# Editing a two-helix minibinder against a Verrucomicrobiaceae response regulator

The binder covered two helices and the C-terminal tail of its target, a response regulator from Verrucomicrobiaceae. This surface combined exposed hydrophobic side chains with a pair of arginines.

Target sequence: MGVAADRGIIVVDDDPGMSRAITRMLMLGGWSARAFESAEDLMASAELERAALLILDIQLPGLSGLDLHQQLQSSHGSLPVIFITGEDRPVFRERALRAGATAYLTKPFPGQELMDAVRRHFEPAGNPPKAIP

Starting binder, 92 residues: SLEEARQELKNVKKGYKFIKKLEIKHKKSKKANEAFLKELVEKGEDPELQERLRRAIARIKRLLKLVPKELKEIKREIAEAKRAVAEAEARS

Predicted structure:
């Protein structure tokens, strides 16, 4: 059952274990997610047109996730992003902040931290009502 | 390497624990929504909220139905990671 305006989450990470873990968590949290192993695969995909949120590994082979996001904003306009990195460097953090990233997560991260960041993006205001997720 | 294999095993095990936590959260949320819906129905109150609660309960039920399959897959991934650790230990 889709929502007509529902748009998915795109994950780009070349580690298949990480990709599976992230998409599984998102699916069981109630979100639609599609994973890509490379920047090229994402850019060739029609899924980019319907994306509501990107989750990008900074340390991709070839084009970094930071550079990928910059290119996508140039060609597709502003796209919300969460960056994930195996190595926390000040330059990565600075670039993520300047890009307006919703979150910046260092691997390994608690699954709840990712889920909270995604939830904040889609449900930004107010506390949920009693007994409704 | 052995260290990489051990880290992967640790990561997959953490993933299993996280999915179990999500299952518990969904069960608690379903239970709370059901109790609130029952209260509103008994009092004949707020049909719009009743409908929202019914939709939320249905969505949670669908998510809970996915959990057994996903846990089975993670158990398979843990077994694979354990074998990778054992192979790396034999080589070191």
């Amino acid at each position: 059952m889709g929502v007509a305006a529902d748009r998915g989450i795109i994950v780009v990470d070349d580690d298949p274990g990480m990709s599976r873990a992230i998409t599984r968590m998102l699916m069981l949290g109630g979100w639609s997610a599609r994973a890509f192993e490379s920047a090229e695969d994402l850019m060739a995909s029609a899924e980019l047109e319907r994306a509501a949120l990107l989750i990008l590994d900074i340390q991709l082979p070839g084009l970094s996730g930071l550079d990928l996001h910059q290119q996508l904003q140039s060609s597709h306009g502003s796209l919300p992003v969460i960056f994930i990195t195996g190595e926390d460097r000040p330059v990565f953090r600075e670039r993520a902040l300047r890009a307006g990233a919703t979150a910046y997560l260092t691997k390994p991260f608690p699954g709840q931290e990712l889920m909270d960041a995604v939830r904040r993006h889609f449900e930004p205001a107010g506390n949920p009502p009693k007994a409704i997720p | 390497s052995l260290e990489e294999a051990r880290q992967e095993l640790k990561n997959v095990k953490k993933g299993y624990k996280f999915i179990k936590k999500l299952e518990i959260k969904h069960k608690k949320s379903k239970k709370a929504n059901e109790a609130f819906l029952k209260e509103l129905v008994e009092k004949g109150e707020d049909p719009e909220l009743q409908e929202r609660l019914r939709r939320a309960i249905a969505r949670i039920k669908r998510l809970l139905k996915l959990v057994p399959k996903e846990l089975k897959e993670i158990k398979r991934e843990i077994a694979e990671a354990k074998r990778a650790v054992a192979e790396a230990e034999a080589r070191s």

One target helix presented R20, R24, M25, M27 and L28, the other G111, Q112 and M115, and the tail A131, I132 and P133. Each design was made from the best one so far, called the baseline, and compared with it. All structures were generated by modelling, and all binding effects were predicted from them rather than measured.

## 1. F18L and L49A

This design examined F18L and L49A. Predicted binding was greatly diminished, and no reliable complex emerged. F18, on the binder's first helix, had rested against target M25, G111, Q112 and M115, whereas L49, on the second, only grazed target I132. Leucine may have covered that broad patch less well than an aromatic ring, though the edits were not tested separately.

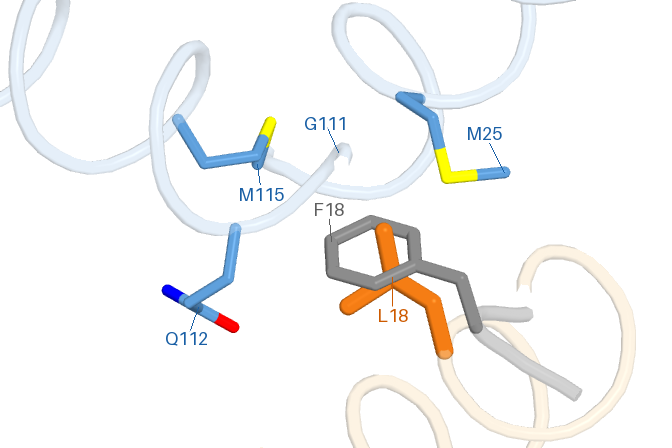
F18L beside target M25, G111, Q112 and M115, with the old side chain gray, the new one orange and target residues blue. Throughout, dashed lines are the polar contacts of just the one model drawn; the text counts only contacts that most of the models share.

## 2. L63D and I74K

In predicted binding, L63D with I74K was a large step backward from the baseline. The model could not place the binder with confidence. On the second helix, L63 had packed against target L28 and G30, and I74 against target R24. Aspartate on a hydrophobic patch and lysine beside an arginine were both plausible liabilities.

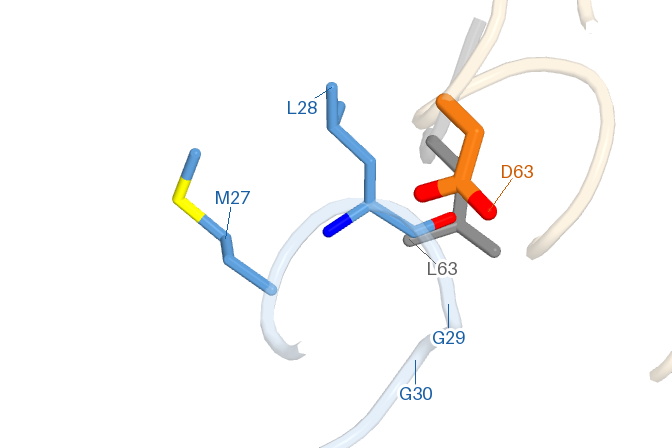
L63D, overlaid on the earlier pose, near target M27, L28, G29 and G30.

## 3. L53V and V67L

Predicted binding after L53V and V67L was much weaker, with no dependable pose. Both sites lay on the second helix, where L53 had contacted target I132 and V67 had just reached target L28. Both edits preserved hydrophobic character, and the old contacts did not explain so large a loss.

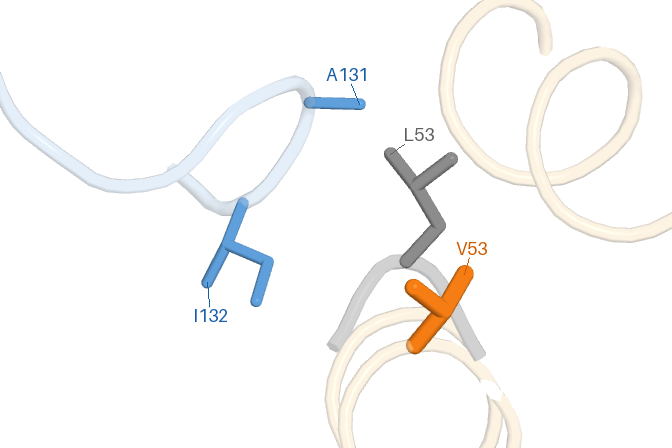
L53V beside target A131 and I132.

## 4. E8N and S29N

Here the edits were E8N and S29N, both on the first helix. They enhanced predicted binding and were carried into a new baseline. Binder position 8 had no steady target contact before or after, and position 29 still only brushed target A131 and P133. The contacts left the gain unexplained.

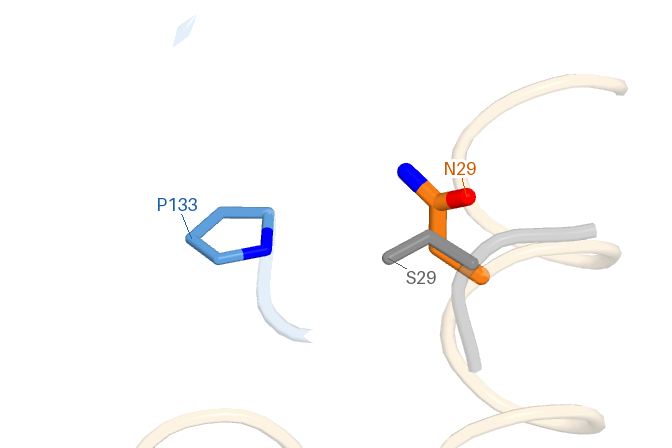
S29N beside target P133.

## 5. H26F and A56L

Relative to the baseline, H26F with A56L was a major predicted setback, and the binder's placement became uncertain. H26, on the first helix, had hydrogen-bonded to the backbone of target L28, which a phenylalanine side chain cannot do. A56, on the second, had sat against target I132, where leucine might have been too bulky. Either edit could have been responsible.

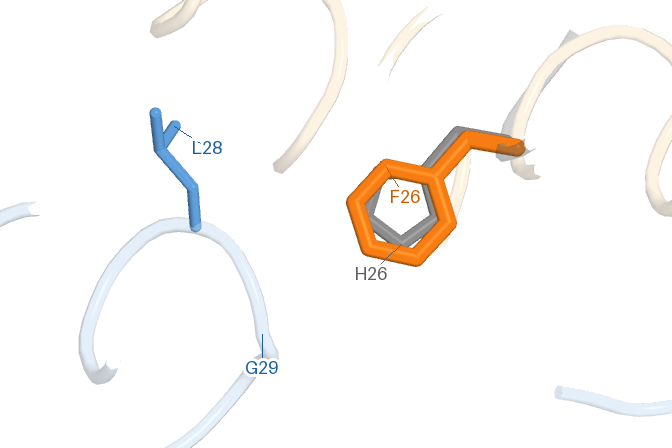
H26F, overlaid on the earlier pose, near target L28 and G29.

## 6. F18A and E70H

Binding after F18A and E70H was predicted to be weaker. Binder A18 kept the contact with target M25 but no longer reached G111, Q112 or M115, again suggesting a need for a large side chain. On the second helix, H70 still packed against target R24 and L28 but lacked the glutamate's salt bridge to R24 and its contact with M27. Binder L66 also lost target M27 and L28.

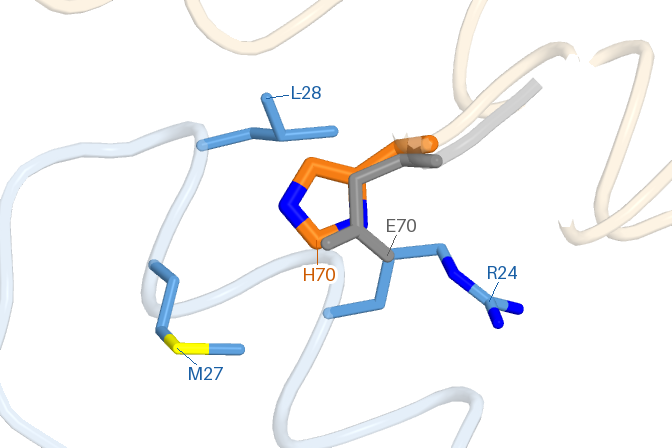
E70H beside target R24, M27 and L28.

## 7. E73K and I74T

The next design examined E73K and I74T. The pair sharply diminished predicted binding and left no trustworthy pose. Both second-helix residues had engaged target R24, E73 through a salt bridge and I74 through packing. Lysine reversed the charge facing that arginine and threonine offered less nonpolar surface, so both may have contributed.

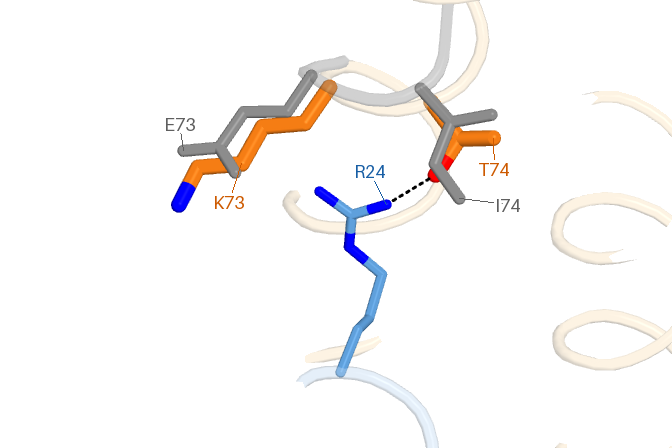
I74T and E73K beside target R24.

## 8. I19L and R59E

In modelled binding, I19L with R59E fell far behind the baseline. On the first helix, L19 kept the isoleucine's contacts with target R24 and L28 but lost M25. On the second, R59 had skimmed target G29, G30 and P133, while E59 skimmed only G30. Binder E73 also lost its salt bridge to target R24. Altered packing around that arginine may have mattered, but neither edit was isolated.

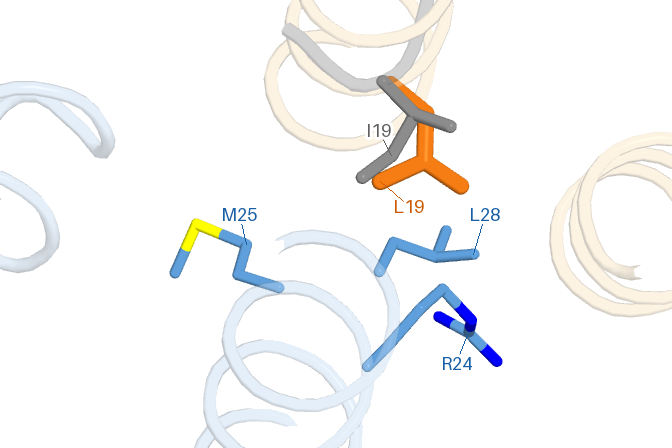
I19L beside target R24, M25 and L28.

## 9. K25S and E70H

Predicted binding after K25S and E70H was far weaker. Binder position 25, on the first helix, made no steady target contact in either form. H70 again packed against target R24 and L28 without the salt bridge, and both it and binder L66 lost target M27. Serine's lower helix propensity could have added a cost that the contacts did not show.

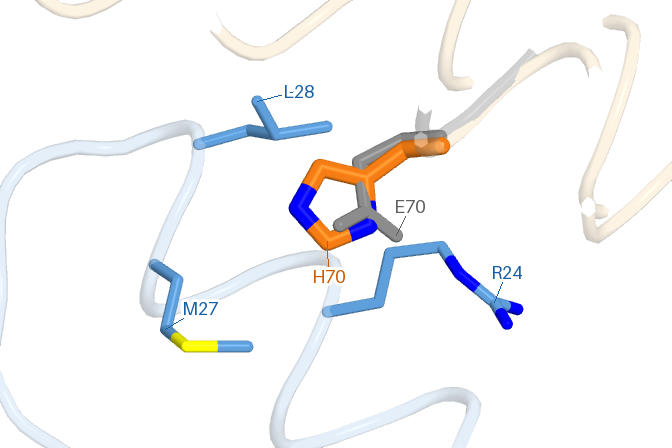
E70H near target R24, M27 and L28.

## 10. I19E and L22H

This design tested I19E and L22H on the first helix. Predicted binding was severely reduced, and no convincing complex formed. Binder I19 had covered target R24, M25 and L28, with L22 also against L28. Placing two polar side chains over this largely hydrophobic surface was probably costly, even with an arginine near the new glutamate.

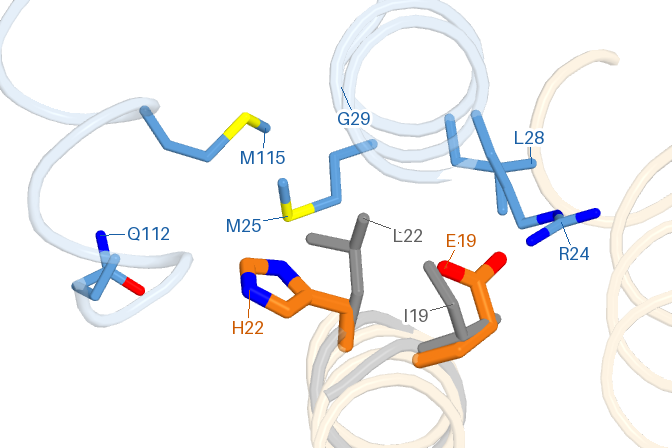
L22H and I19E, overlaid on the earlier pose, near target R24, M25, L28 and M115.

## 11. H26A and L53F

For predicted binding, H26A with L53F was a long step back from the baseline, and the pose was unresolved. Alanine removed the side chain that had apparently bonded to the backbone of target L28, while phenylalanine added bulk where L53 had met target I132. Both designs that replaced H26 thus lost their pose, which suggested that the bond mattered, although each carried another edit.

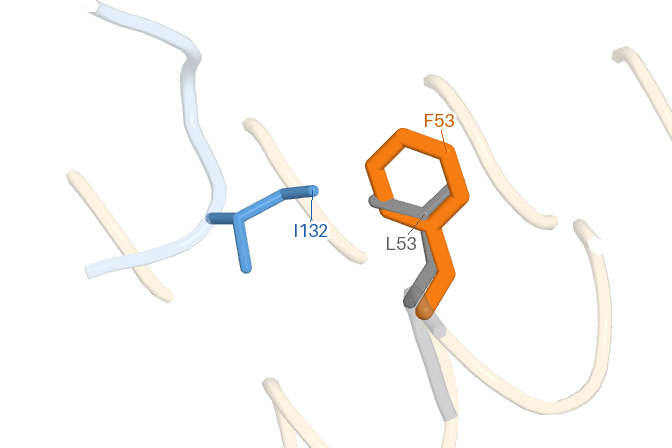
L53F, overlaid on the earlier pose, near target I132.

## 12. N11D and E70I

Predicted binding after N11D and E70I was about the same, so the baseline stayed. On the first helix, position 11 lost a glancing contact with target P108. Binder I70 packed against target R24 and L28, without the salt bridge or the M27 contact. Binder N29 gained packing against target P133 and V67 against L28, while I19 lost R24. The salt bridge from position 70 therefore appeared dispensable.

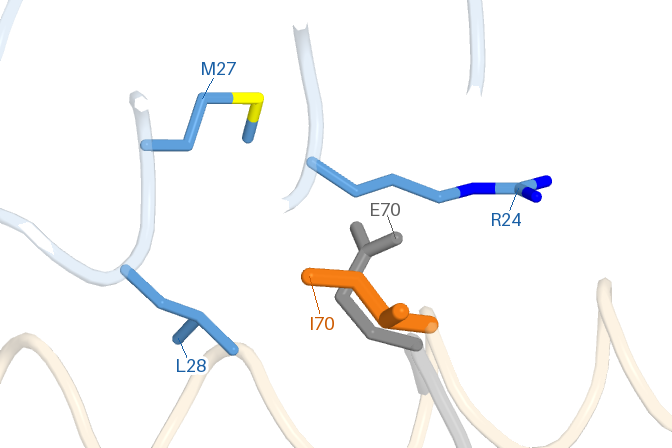
E70I beside target R24, M27 and L28.

## 13. K14F and K17A

Here K14F and K17A were examined, both on the first helix. They enhanced predicted binding, and this design became the baseline. Neither lysine had made steady target contact, nor did A17. Binder F14, however, packed against target M18, A21, M25, F109 and G111. Binder N11 gained a hydrogen bond to target D15 and packing against G17 and M18, while E70 lost its packing against R24 and L28. An aromatic ring covering unused hydrophobic surface was the likeliest explanation, though K17A may have contributed.

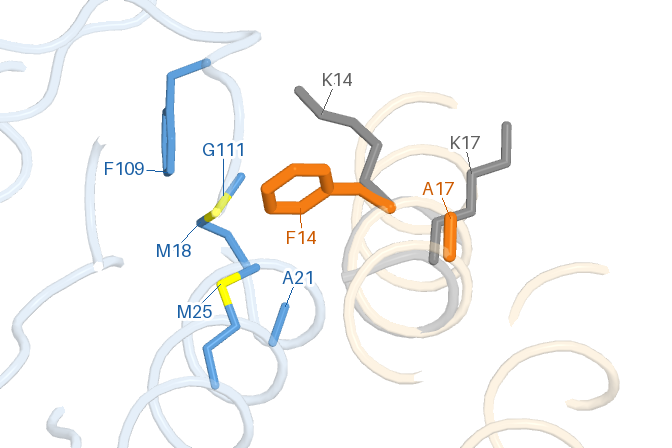
K14F and K17A, with the old binder overlaid on the new pose, near target M18, A21, M25, F109 and G111.

## 14. E4K and E70H

In predicted binding, E4K with E70H was an improvement over the baseline, and both edits were kept. Near the binder's N-terminus, E4 had grazed target D15, whereas K4 made no steady contact. Position 70 traded its R24 salt bridge and M27 contact for packing against R24. Binder H26 gained packing against target L28, and binder K25 no longer sat close to the like-charged target R119.

Relief of charge repulsion may have helped. E70H had also appeared in two weaker designs, so histidine could not be called favorable in itself.

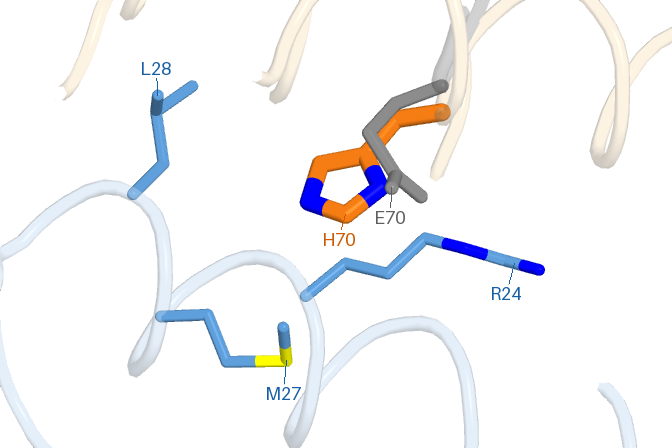
E70H with target R24, M27 and L28.

## 15. L49I and L53A

Binding after L49I and L53A was predicted to be essentially the same, and the edits were not kept. Binder position 49 shifted its faint contact from target I132 to A131, and A53 no longer held I132. Binder N33 and R52 also lost that residue, but binder F36 picked it up. The tail seemed able to settle in another arrangement, making L53 nonessential here.

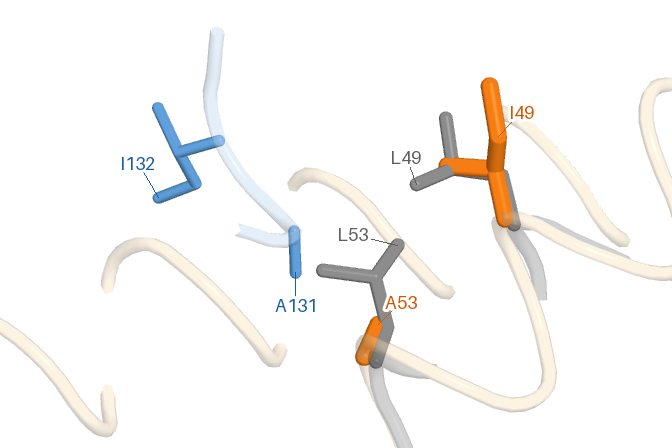
L53A and L49I beside target A131 and I132.

## 16. N33D and L53V

This design examined N33D and L53V. The pair diminished predicted binding. N33, on the first helix, had hydrogen-bonded to the backbone of target A131 and I132, but D33 only brushed K130 and A131. Binder V53 and R52 both lost contact with I132. Aspartate cannot donate side-chain hydrogen bonds as asparagine does, which may explain the loss. Valine remained a suspect too, since both designs containing L53V fared worse.

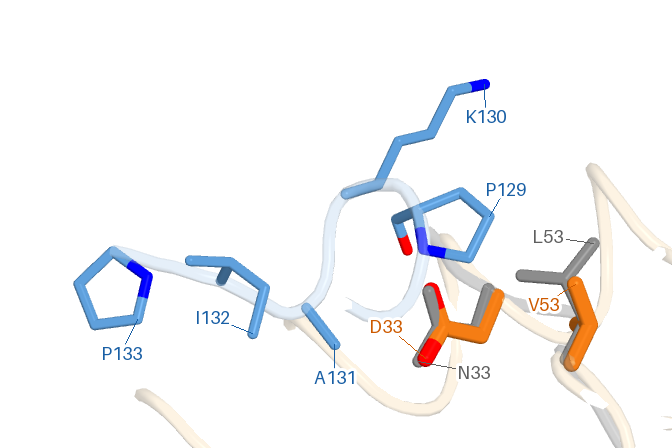
N33D and L53V beside target P129, K130, A131, I132 and P133.

## What the predictions favored

Design 14 was the best overall, carrying E4K, E8N, K14F, K17A, S29N and E70H. Its modelled interface was confident, and its predicted binding was far stronger than that of the starting design.

Final sequence: SLEKARQNLKNVKFGYAFIKKLEIKHKKNKKANEAFLKELVEKGEDPELQERLRRAIARIKRLLKLVPKHLKEIKREIAEAKRAVAEAEARS

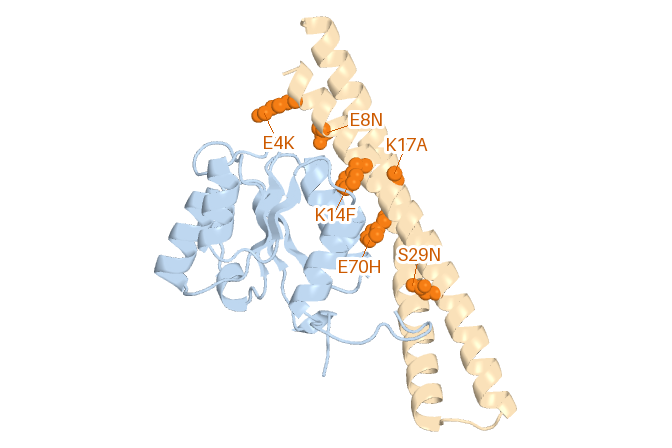
The whole final complex, with the target pale blue, the binder pale orange and side chains that differ from the start as orange spheres.

Every edit came paired, so preferences at single positions remained inferences. The predictions favored aromatic rings at binder positions 14 and 18, covering the target's hydrophobic surface from M18 and F109 across M25 to M115. They also favored nonpolar residues around target L28, supplied by binder I19, L22, L63, L66 and V67.

Target R24 was best served by acidic E73 and E77, the latter also pairing with R20, and by packing from I74. Binder position 70 did not need an acid. Side chains able to donate hydrogen bonds were favored at binder H26 and N33, facing the backbone of target L28 and the tail, while binder N11 bonded to target D15.

The predictions argued against shrinking binder F18, replacing H26 with a nonpolar residue, putting charged or polar groups over target L28, and placing lysine beside target R24. Packing against the tail could rearrange, but designs that added bulk there at binder position 53 or 56 were strongly disfavored.